Researcher: How does a small helical binder hold on to a site made largely of loops, where oily side chains lie among histidines and charges of both signs? The target is a metallo-beta-lactamase domain-containing protein from Staphylococcus.

Target sequence: MTNQFKNKQSKLHDSLESITKNLYATPTSELPFDNRFLFKSFILKRETGNIVIYHSGHLGDSQQDIASLGGVSKVLMNHDHESIGGSNQVEAPYFIHENDVAALKHKISVQKQFSNRVMLDKDLEVIPAPGHTPGTTLFLWDDGHHRYLFTGDFICFEGKRWRTVILGSSDREKSIQSLEMVKELDFDVLVPWVTIKDEPLVYFVENEYEKREQIQNIIDRVREGENS

Starting minibinder, 89 residues: MRALRRKYEAFVARADELDAMAARYPTEASRRLRTRIFWSMYEIYLSYDDVEGSDAPDVEEQAAALMREIDRVLAGLERAVRRFLRESG

Modeller: It has to cover nonpolar surface while leaving polar groups a partner or access to water. All the structures and binding outcomes here are computed, and none is measured. Each variant is compared with the template, meaning the best design so far.

Researcher: Binder glutamate 28, in helix 2, has no lasting contact with the target. Does glutamate 28 to glutamine leave predicted binding unchanged?

Modeller: Yes, essentially unchanged. Gln28 finds no steady partner either, so removing the charge probably costs little. The template stays.

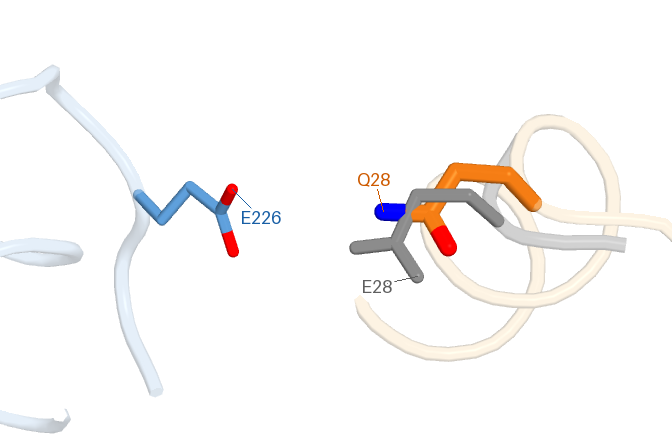
Glutamate 28 to glutamine with target Glu226, showing the old side chain in gray, the new one in orange and the target in blue. In every panel, a dashed line is a polar contact in that particular model; the text counts only contacts that most of the models share.

Researcher: Binder Arg31, also in helix 2, forms a salt bridge with target Glu226 but rests against the like-charged Arg161. Does arginine 31 to histidine strengthen or weaken the modelled complex?

Modeller: It does neither, and arginine stays. His31 leans on target Arg163 and hydrogen bonds to it. Losing an attraction and a repulsion together may roughly balance out.

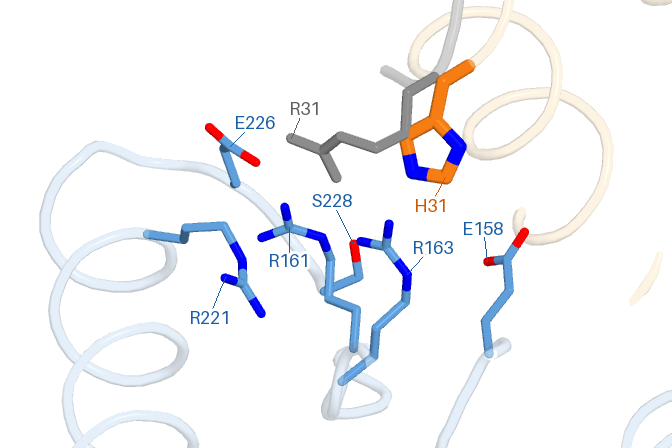
Arginine 31 to histidine, with target Arg161, Arg163 and Glu226.

Researcher: Further along helix 2, Tyr42 touches target Phe33, His81, His132, Val165 and Leu167, and hydrogen bonds to His81 and Asp153. Does the tyrosine 42 to phenylalanine variant lose or gain predicted affinity?

Modeller: It is predicted to gain a great deal, and becomes the template. Phe42 sits differently, against target Leu31, Phe39, His81 and Ile84. Neighbours shift too: binder Arg34 meets target Arg36, binder Thr35 meets target Phe37, and binder Trp39 loses its hydrogen bond to the backbone of target Ile166. Without its hydroxyl, the ring may be free to find a more nonpolar seat in this design.

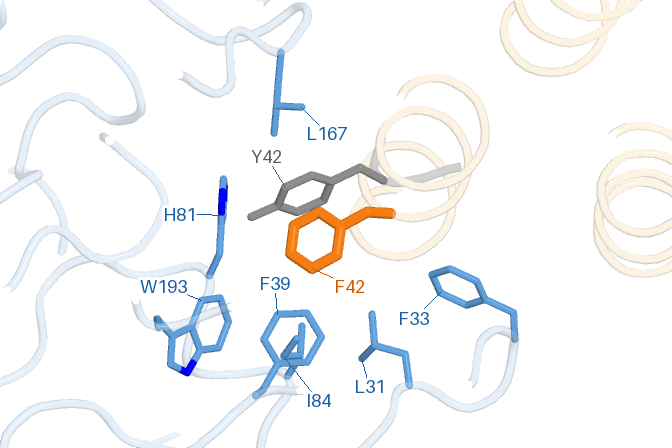
Tyrosine 42 to phenylalanine, with target Leu31, Phe39, His81 and Ile84.

Researcher: Binder Asp19, in helix 1, pairs with target Arg36, and binder Asp50, in helix 2, with target Lys105 and Lys107. Binder Glu43 lies against target Leu167 and hydrogen bonds to the backbone of Gly168 and Ser169. Does predicted binding get worse or better with aspartate 19 to lysine, glutamate 43 to valine and aspartate 50 to leucine?

Modeller: Far worse, most likely, so the swaps are dropped. The variant cannot be placed reliably on the target. Removing these acids plausibly strips away polar anchors, but no single swap can take the blame.

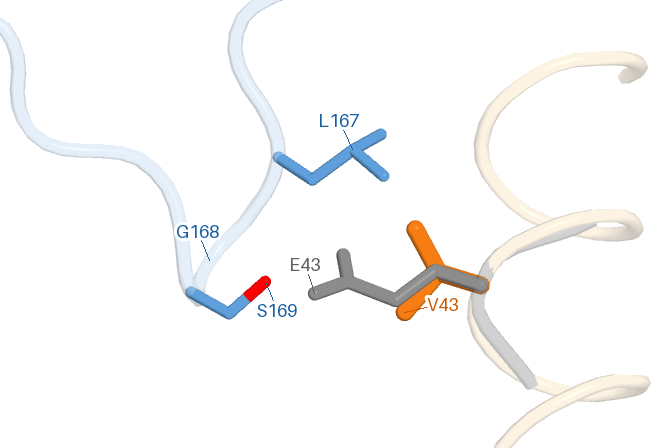
Glutamate 43 to valine, with the variant laid onto the earlier pose beside target Leu167, Gly168 and Ser169.

Researcher: In this template, Glu28 remains unpaired, Arg31 bridges to target Glu199, and Met41 in helix 2 touches target Phe33. Do glutamate 28 to aspartate, arginine 31 to lysine and methionine 41 to glutamine leave predicted binding unchanged?

Modeller: Yes, about the same, and none is kept. Asp28 and Lys31 have no steady partners, while Gln41 still touches target Phe33. The bridge to Glu199 seems dispensable, though the swaps could offset one another.

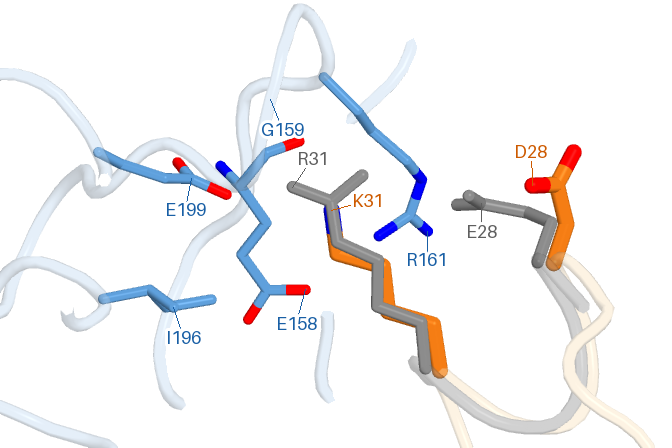
Arginine 31 to lysine and glutamate 28 to aspartate, with target Glu158, Arg161 and Glu199.

Researcher: Binder Asp19 has that salt bridge with target Arg36. Does aspartate 19 to asparagine strengthen or weaken the modelled complex?

Modeller: Neither, so the template holds. Asn19 hydrogen bonds to the same arginine, while binder Arg34 loses touch with it. A neutral partner appears to serve as well as a charged one here.

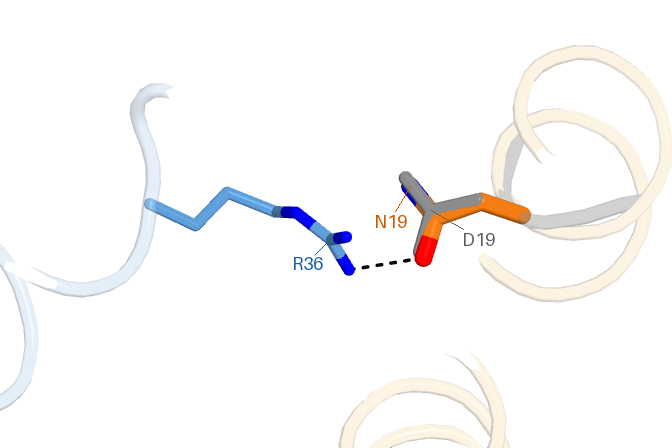
Aspartate 19 to asparagine, with target Arg36.

Researcher: Binder Glu43 reaches past target Leu167 to the backbone of Gly168 and Ser169. Does glutamate 43 to serine, on its own, lose or gain predicted affinity?

Modeller: The predicted loss is large, and glutamate stays. No trustworthy bound arrangement emerges, so there are no new contacts to read. Serine can hydrogen bond, but it is uncharged and probably too short to reach that loop.

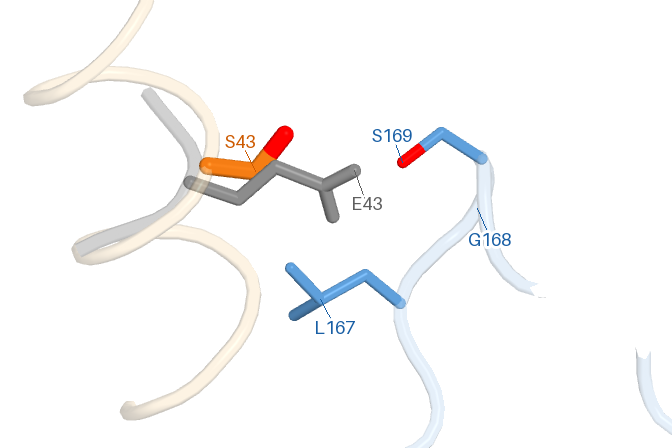
Glutamate 43 to serine, with target Leu167, Gly168 and Ser169.

Researcher: Binder Arg31 still pairs with target Glu199. Does predicted binding get worse or better with arginine 31 to tryptophan?

Modeller: Worse, most likely, and the swap is set aside. Trp31 spreads over target Arg161, Arg163, Arg221 and Ser228, and binder Glu28 and Trp39 pick up contacts. However, binder Arg34 and Thr35 let go of target Arg36 and Phe37. A bulky ring among charged groups may not repay that rearrangement, though the contacts alone don't settle it.

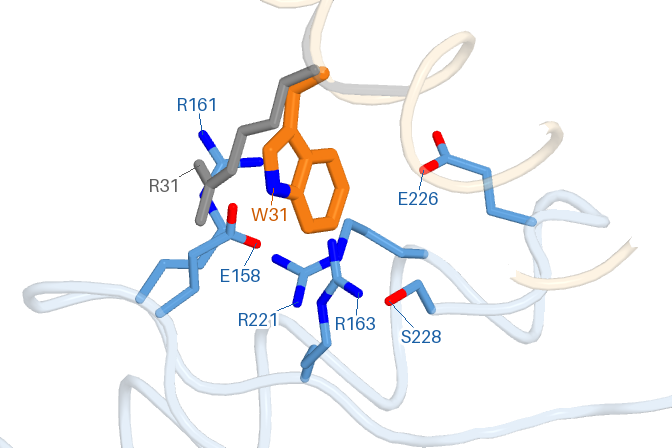
Arginine 31 to tryptophan, with the old binder laid onto the new pose beside target Arg161, Arg163, Arg221 and Ser228.

Researcher: Binder Glu43 combines contact with target Leu167 and hydrogen bonds to the adjoining backbone. Does glutamate 43 to phenylalanine strengthen or weaken the modelled complex?

Modeller: It weakens it greatly in the prediction, and is not kept. Phe43 still touches Leu167 but cannot make those hydrogen bonds. Taken with serine, this suggests that the position needs both reach and a polar tip, such as a carboxylate that can accept bonds from backbone amides.

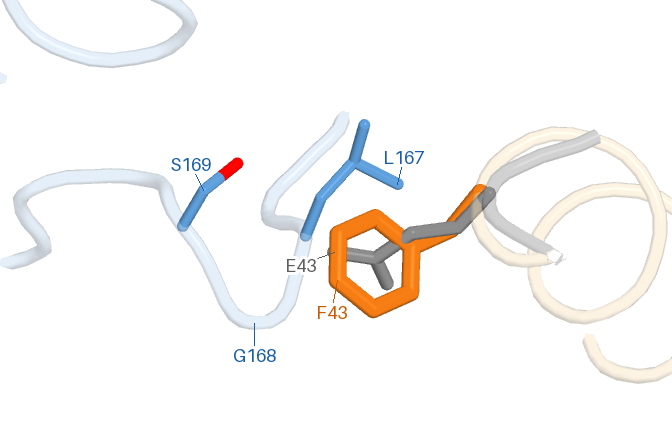
Glutamate 43 to phenylalanine, with target Leu167, Gly168 and Ser169.

Researcher: Binder Asp16, in helix 1, grazes target Phe33, binder Met41 rests on that ring, and binder Arg31 pairs with target Glu199. Do aspartate 16 to isoleucine, arginine 31 to tyrosine and methionine 41 to phenylalanine bring a loss or gain in predicted affinity?

Modeller: A large predicted loss, so the template stands. Ile16 and Phe41 gather around target Phe33, with Phe41 also reaching Pro32, and Tyr31 hydrogen bonds to target Glu158. Binder Arg34 and Thr35 again lose their contacts. Added bulk may disturb how the helices sit, but the swaps cannot be separated.

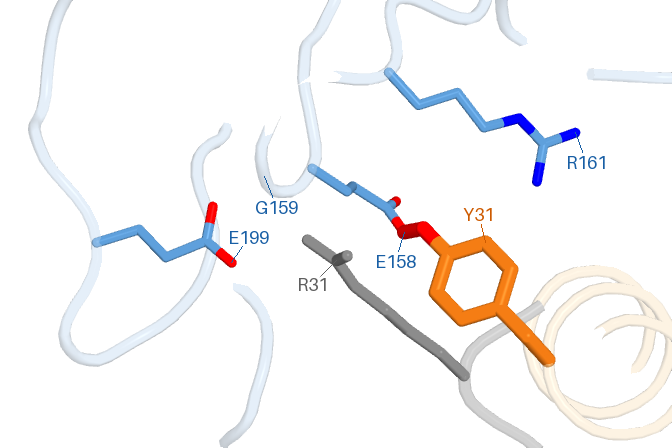
Arginine 31 to tyrosine, with target Glu158, Arg161 and Glu199.

Researcher: Binder Trp39, in helix 2, lies against target Asp153, Val165, Leu167 and Val194. Does tryptophan 39 to asparagine leave predicted binding unchanged?

Modeller: No, predicted binding goes up, and this is the new template. Asn39 keeps the Leu167 contact and hydrogen bonds to the backbone of target Ile166, as tryptophan does in the starting design. A small amide may suit this loop better than a large ring. The interface also shifts: binder Arg31 returns to target Glu226, and binder Phe42 now touches target Phe33 and Leu167. The contacts that binder Arg34 and Thr35 gained earlier vanish here too, so their loss alone cannot explain the setbacks.

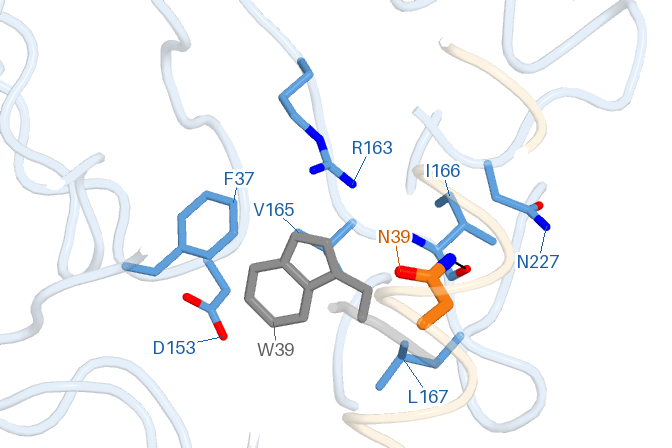
Tryptophan 39 to asparagine, with target Asp153, Val165, Ile166 and Leu167.

Researcher: Now binder Arg31 contacts target Arg161 and Glu226, binder Thr35 touches target Asn227, and binder Phe42 meets target Phe33, His81, Val165 and Leu167. Does predicted binding get worse or better with arginine 31 to phenylalanine, threonine 35 to serine and phenylalanine 42 to tyrosine?

Modeller: Most likely neither, and none carries forward. Phe31 covers target Arg161, Arg163, Arg221 and Ser228, while Ser35 only brushes the surface. Tyr42 regains its hydrogen bonds to target His81 and Asp153, and binder Glu28 and Arg32 form new salt bridges. Extra contacts need not improve a design.

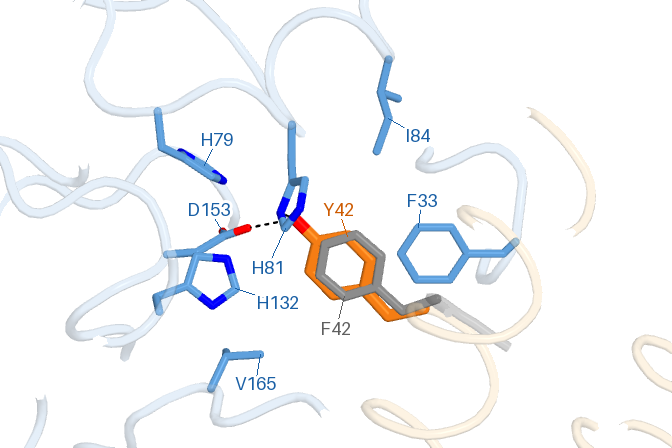
Phenylalanine 42 to tyrosine, with target Phe33, His81, His132 and Asp153.

Researcher: Binder Asp19 still bridges to target Arg36. On this template, does aspartate 19 to asparagine leave predicted binding unchanged?

Modeller: Yes, about the same again, so the template stays. This time Asn19 hardly reaches Arg36, which supports the idea that the salt bridge contributes little.

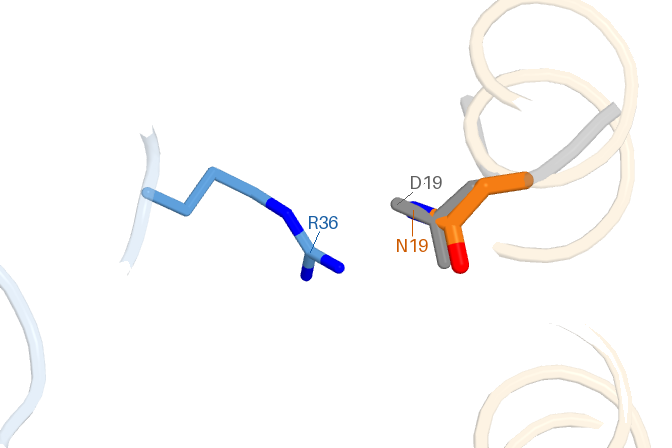
Aspartate 19 to asparagine, with target Arg36.

Researcher: Binder Phe42 sits among target Phe33, His81, Val165 and Leu167. Does phenylalanine 42 to tyrosine alone strengthen or weaken the modelled complex?

Modeller: It does neither, and phenylalanine stays. Tyr42 gives up Val165 but hydrogen bonds to target His81 and Asp153, perhaps just repaying the cost of taking its hydroxyl out of water. Phenylalanine's earlier advantage therefore seems to depend on context: large alongside binder Trp39, and not evident alongside Asn39.

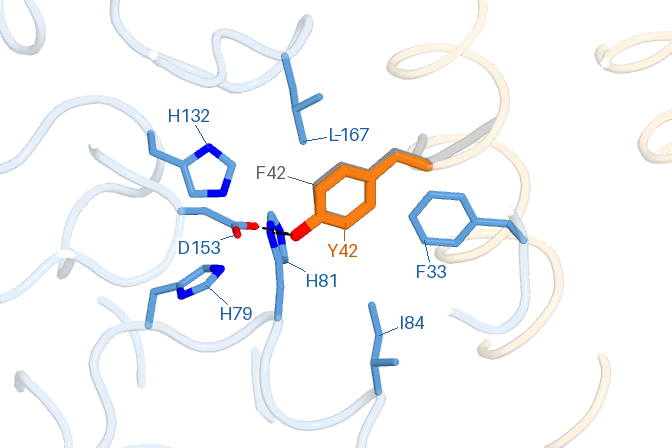
Phenylalanine 42 to tyrosine, with target Phe33, His81, Asp153 and Leu167.

Researcher: In helix 2, Thr35 touches target Asn227, Phe38 nestles among target Leu31, Phe33, Asp34 and Phe37, and Asp49 pairs with target Lys107. Does a variant with threonine 35 to serine, phenylalanine 38 to histidine and aspartate 49 to tyrosine lose or gain predicted affinity?

Modeller: It is predicted to lose a great deal, and is dropped. Each new residue makes a hydrogen bond to the target: Ser35 to Ser228, His38 to Asp34, and Tyr49 to the backbone of Ser83. Yet His38 no longer covers target Leu31 and Phe33, and the salt bridge from position 49 is gone. Either loss could matter, and this variant isolates neither.

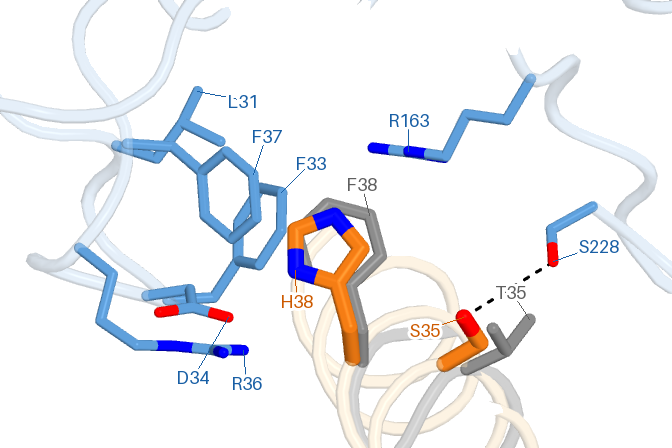
Phenylalanine 38 to histidine and threonine 35 to serine, with target Leu31, Phe33, Asp34, Phe37 and Ser228.

Researcher: Binder Arg32, in helix 2, rests against target Glu226. Does predicted binding get worse or better with arginine 32 to glutamate?

Modeller: Most likely neither, so arginine remains. Glu32 keeps the contact despite now facing a like charge. Water may screen the repulsion, but the contacts don't explain this tolerance.

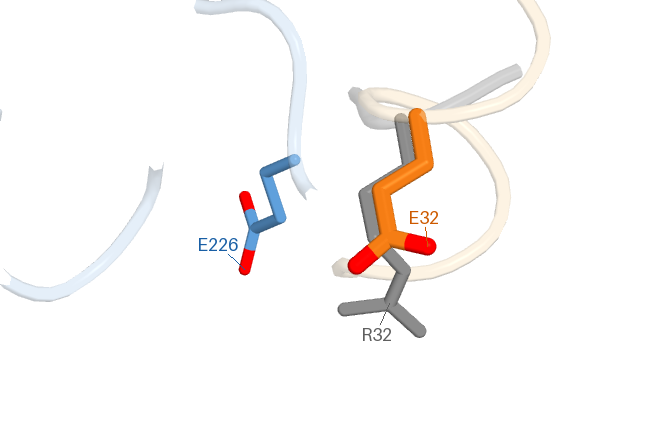
Arginine 32 to glutamate, with target Glu226.

Researcher: Binder Val12, in helix 1, only skims target Phe33. Binder Asp19 pairs with target Arg36, and binder Met41 touches target Phe33 and Asp34. Do valine 12 to isoleucine, aspartate 19 to asparagine and methionine 41 to lysine leave predicted binding unchanged?

Modeller: No, predicted binding goes up, and all three are kept. The larger Ile12 settles against Phe33. Lys41 preserves methionine's contacts and adds a hydrogen bond to the Phe33 backbone and a salt bridge with Asp34, though it comes near the positive Arg36. Asn19 scarcely meets that arginine. Since the asparagine swap alone changes little, the gain probably comes from Ile12, Lys41 or both.

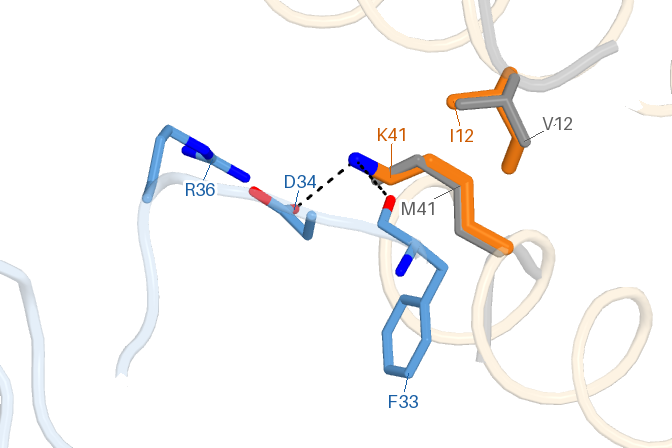
Methionine 41 to lysine and valine 12 to isoleucine, with target Phe33, Asp34 and Arg36.

Researcher: Which design comes out best overall?

Modeller: That one, which differs from the start by Ile12, Asn19, Asn39, Lys41 and Phe42. It is predicted to bind far better than the starting design, and its interface is modelled with confidence.

Final sequence: MRALRRKYEAFIARADELNAMAARYPTEASRRLRTRIFNSKFEIYLSYDDVEGSDAPDVEEQAAALMREIDRVLAGLERAVRRFLRESG

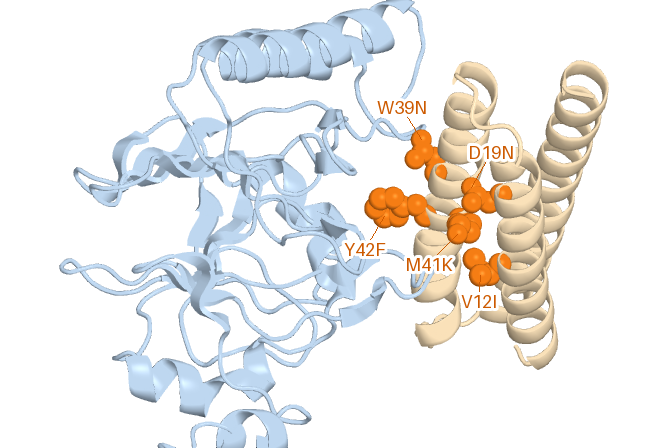
The whole final complex, with the target in pale blue, the binder in pale orange and the side chains that differ from the start as orange spheres.

Researcher: What does this target want from a binder?

Modeller: The predictions favor an interface carried by helix 2. Glutamate at 43 and a small amide at 39 engage the target backbone around Leu167. Aromatic rings at 38, 42 and 45 surround target Phe33, with phenylalanine at 42 matching or beating tyrosine depending on residue 39. Isoleucine at 12 and lysine at 41 are favored together beside target Phe33 and Asp34. Acids at 49 and 50 face target Lys105 and Lys107, although the evidence for them and for binder Phe38 comes from combined swaps, and that for binder Tyr45 from contacts alone.

Binder positions 19, 28 and 32 tolerate some change of charge, and 31 accepts histidine but fares worse with tryptophan. The predictions argue against a short or purely nonpolar side chain at 43, and against trading established contacts for hydrophobic bulk simply because it touches more of the target.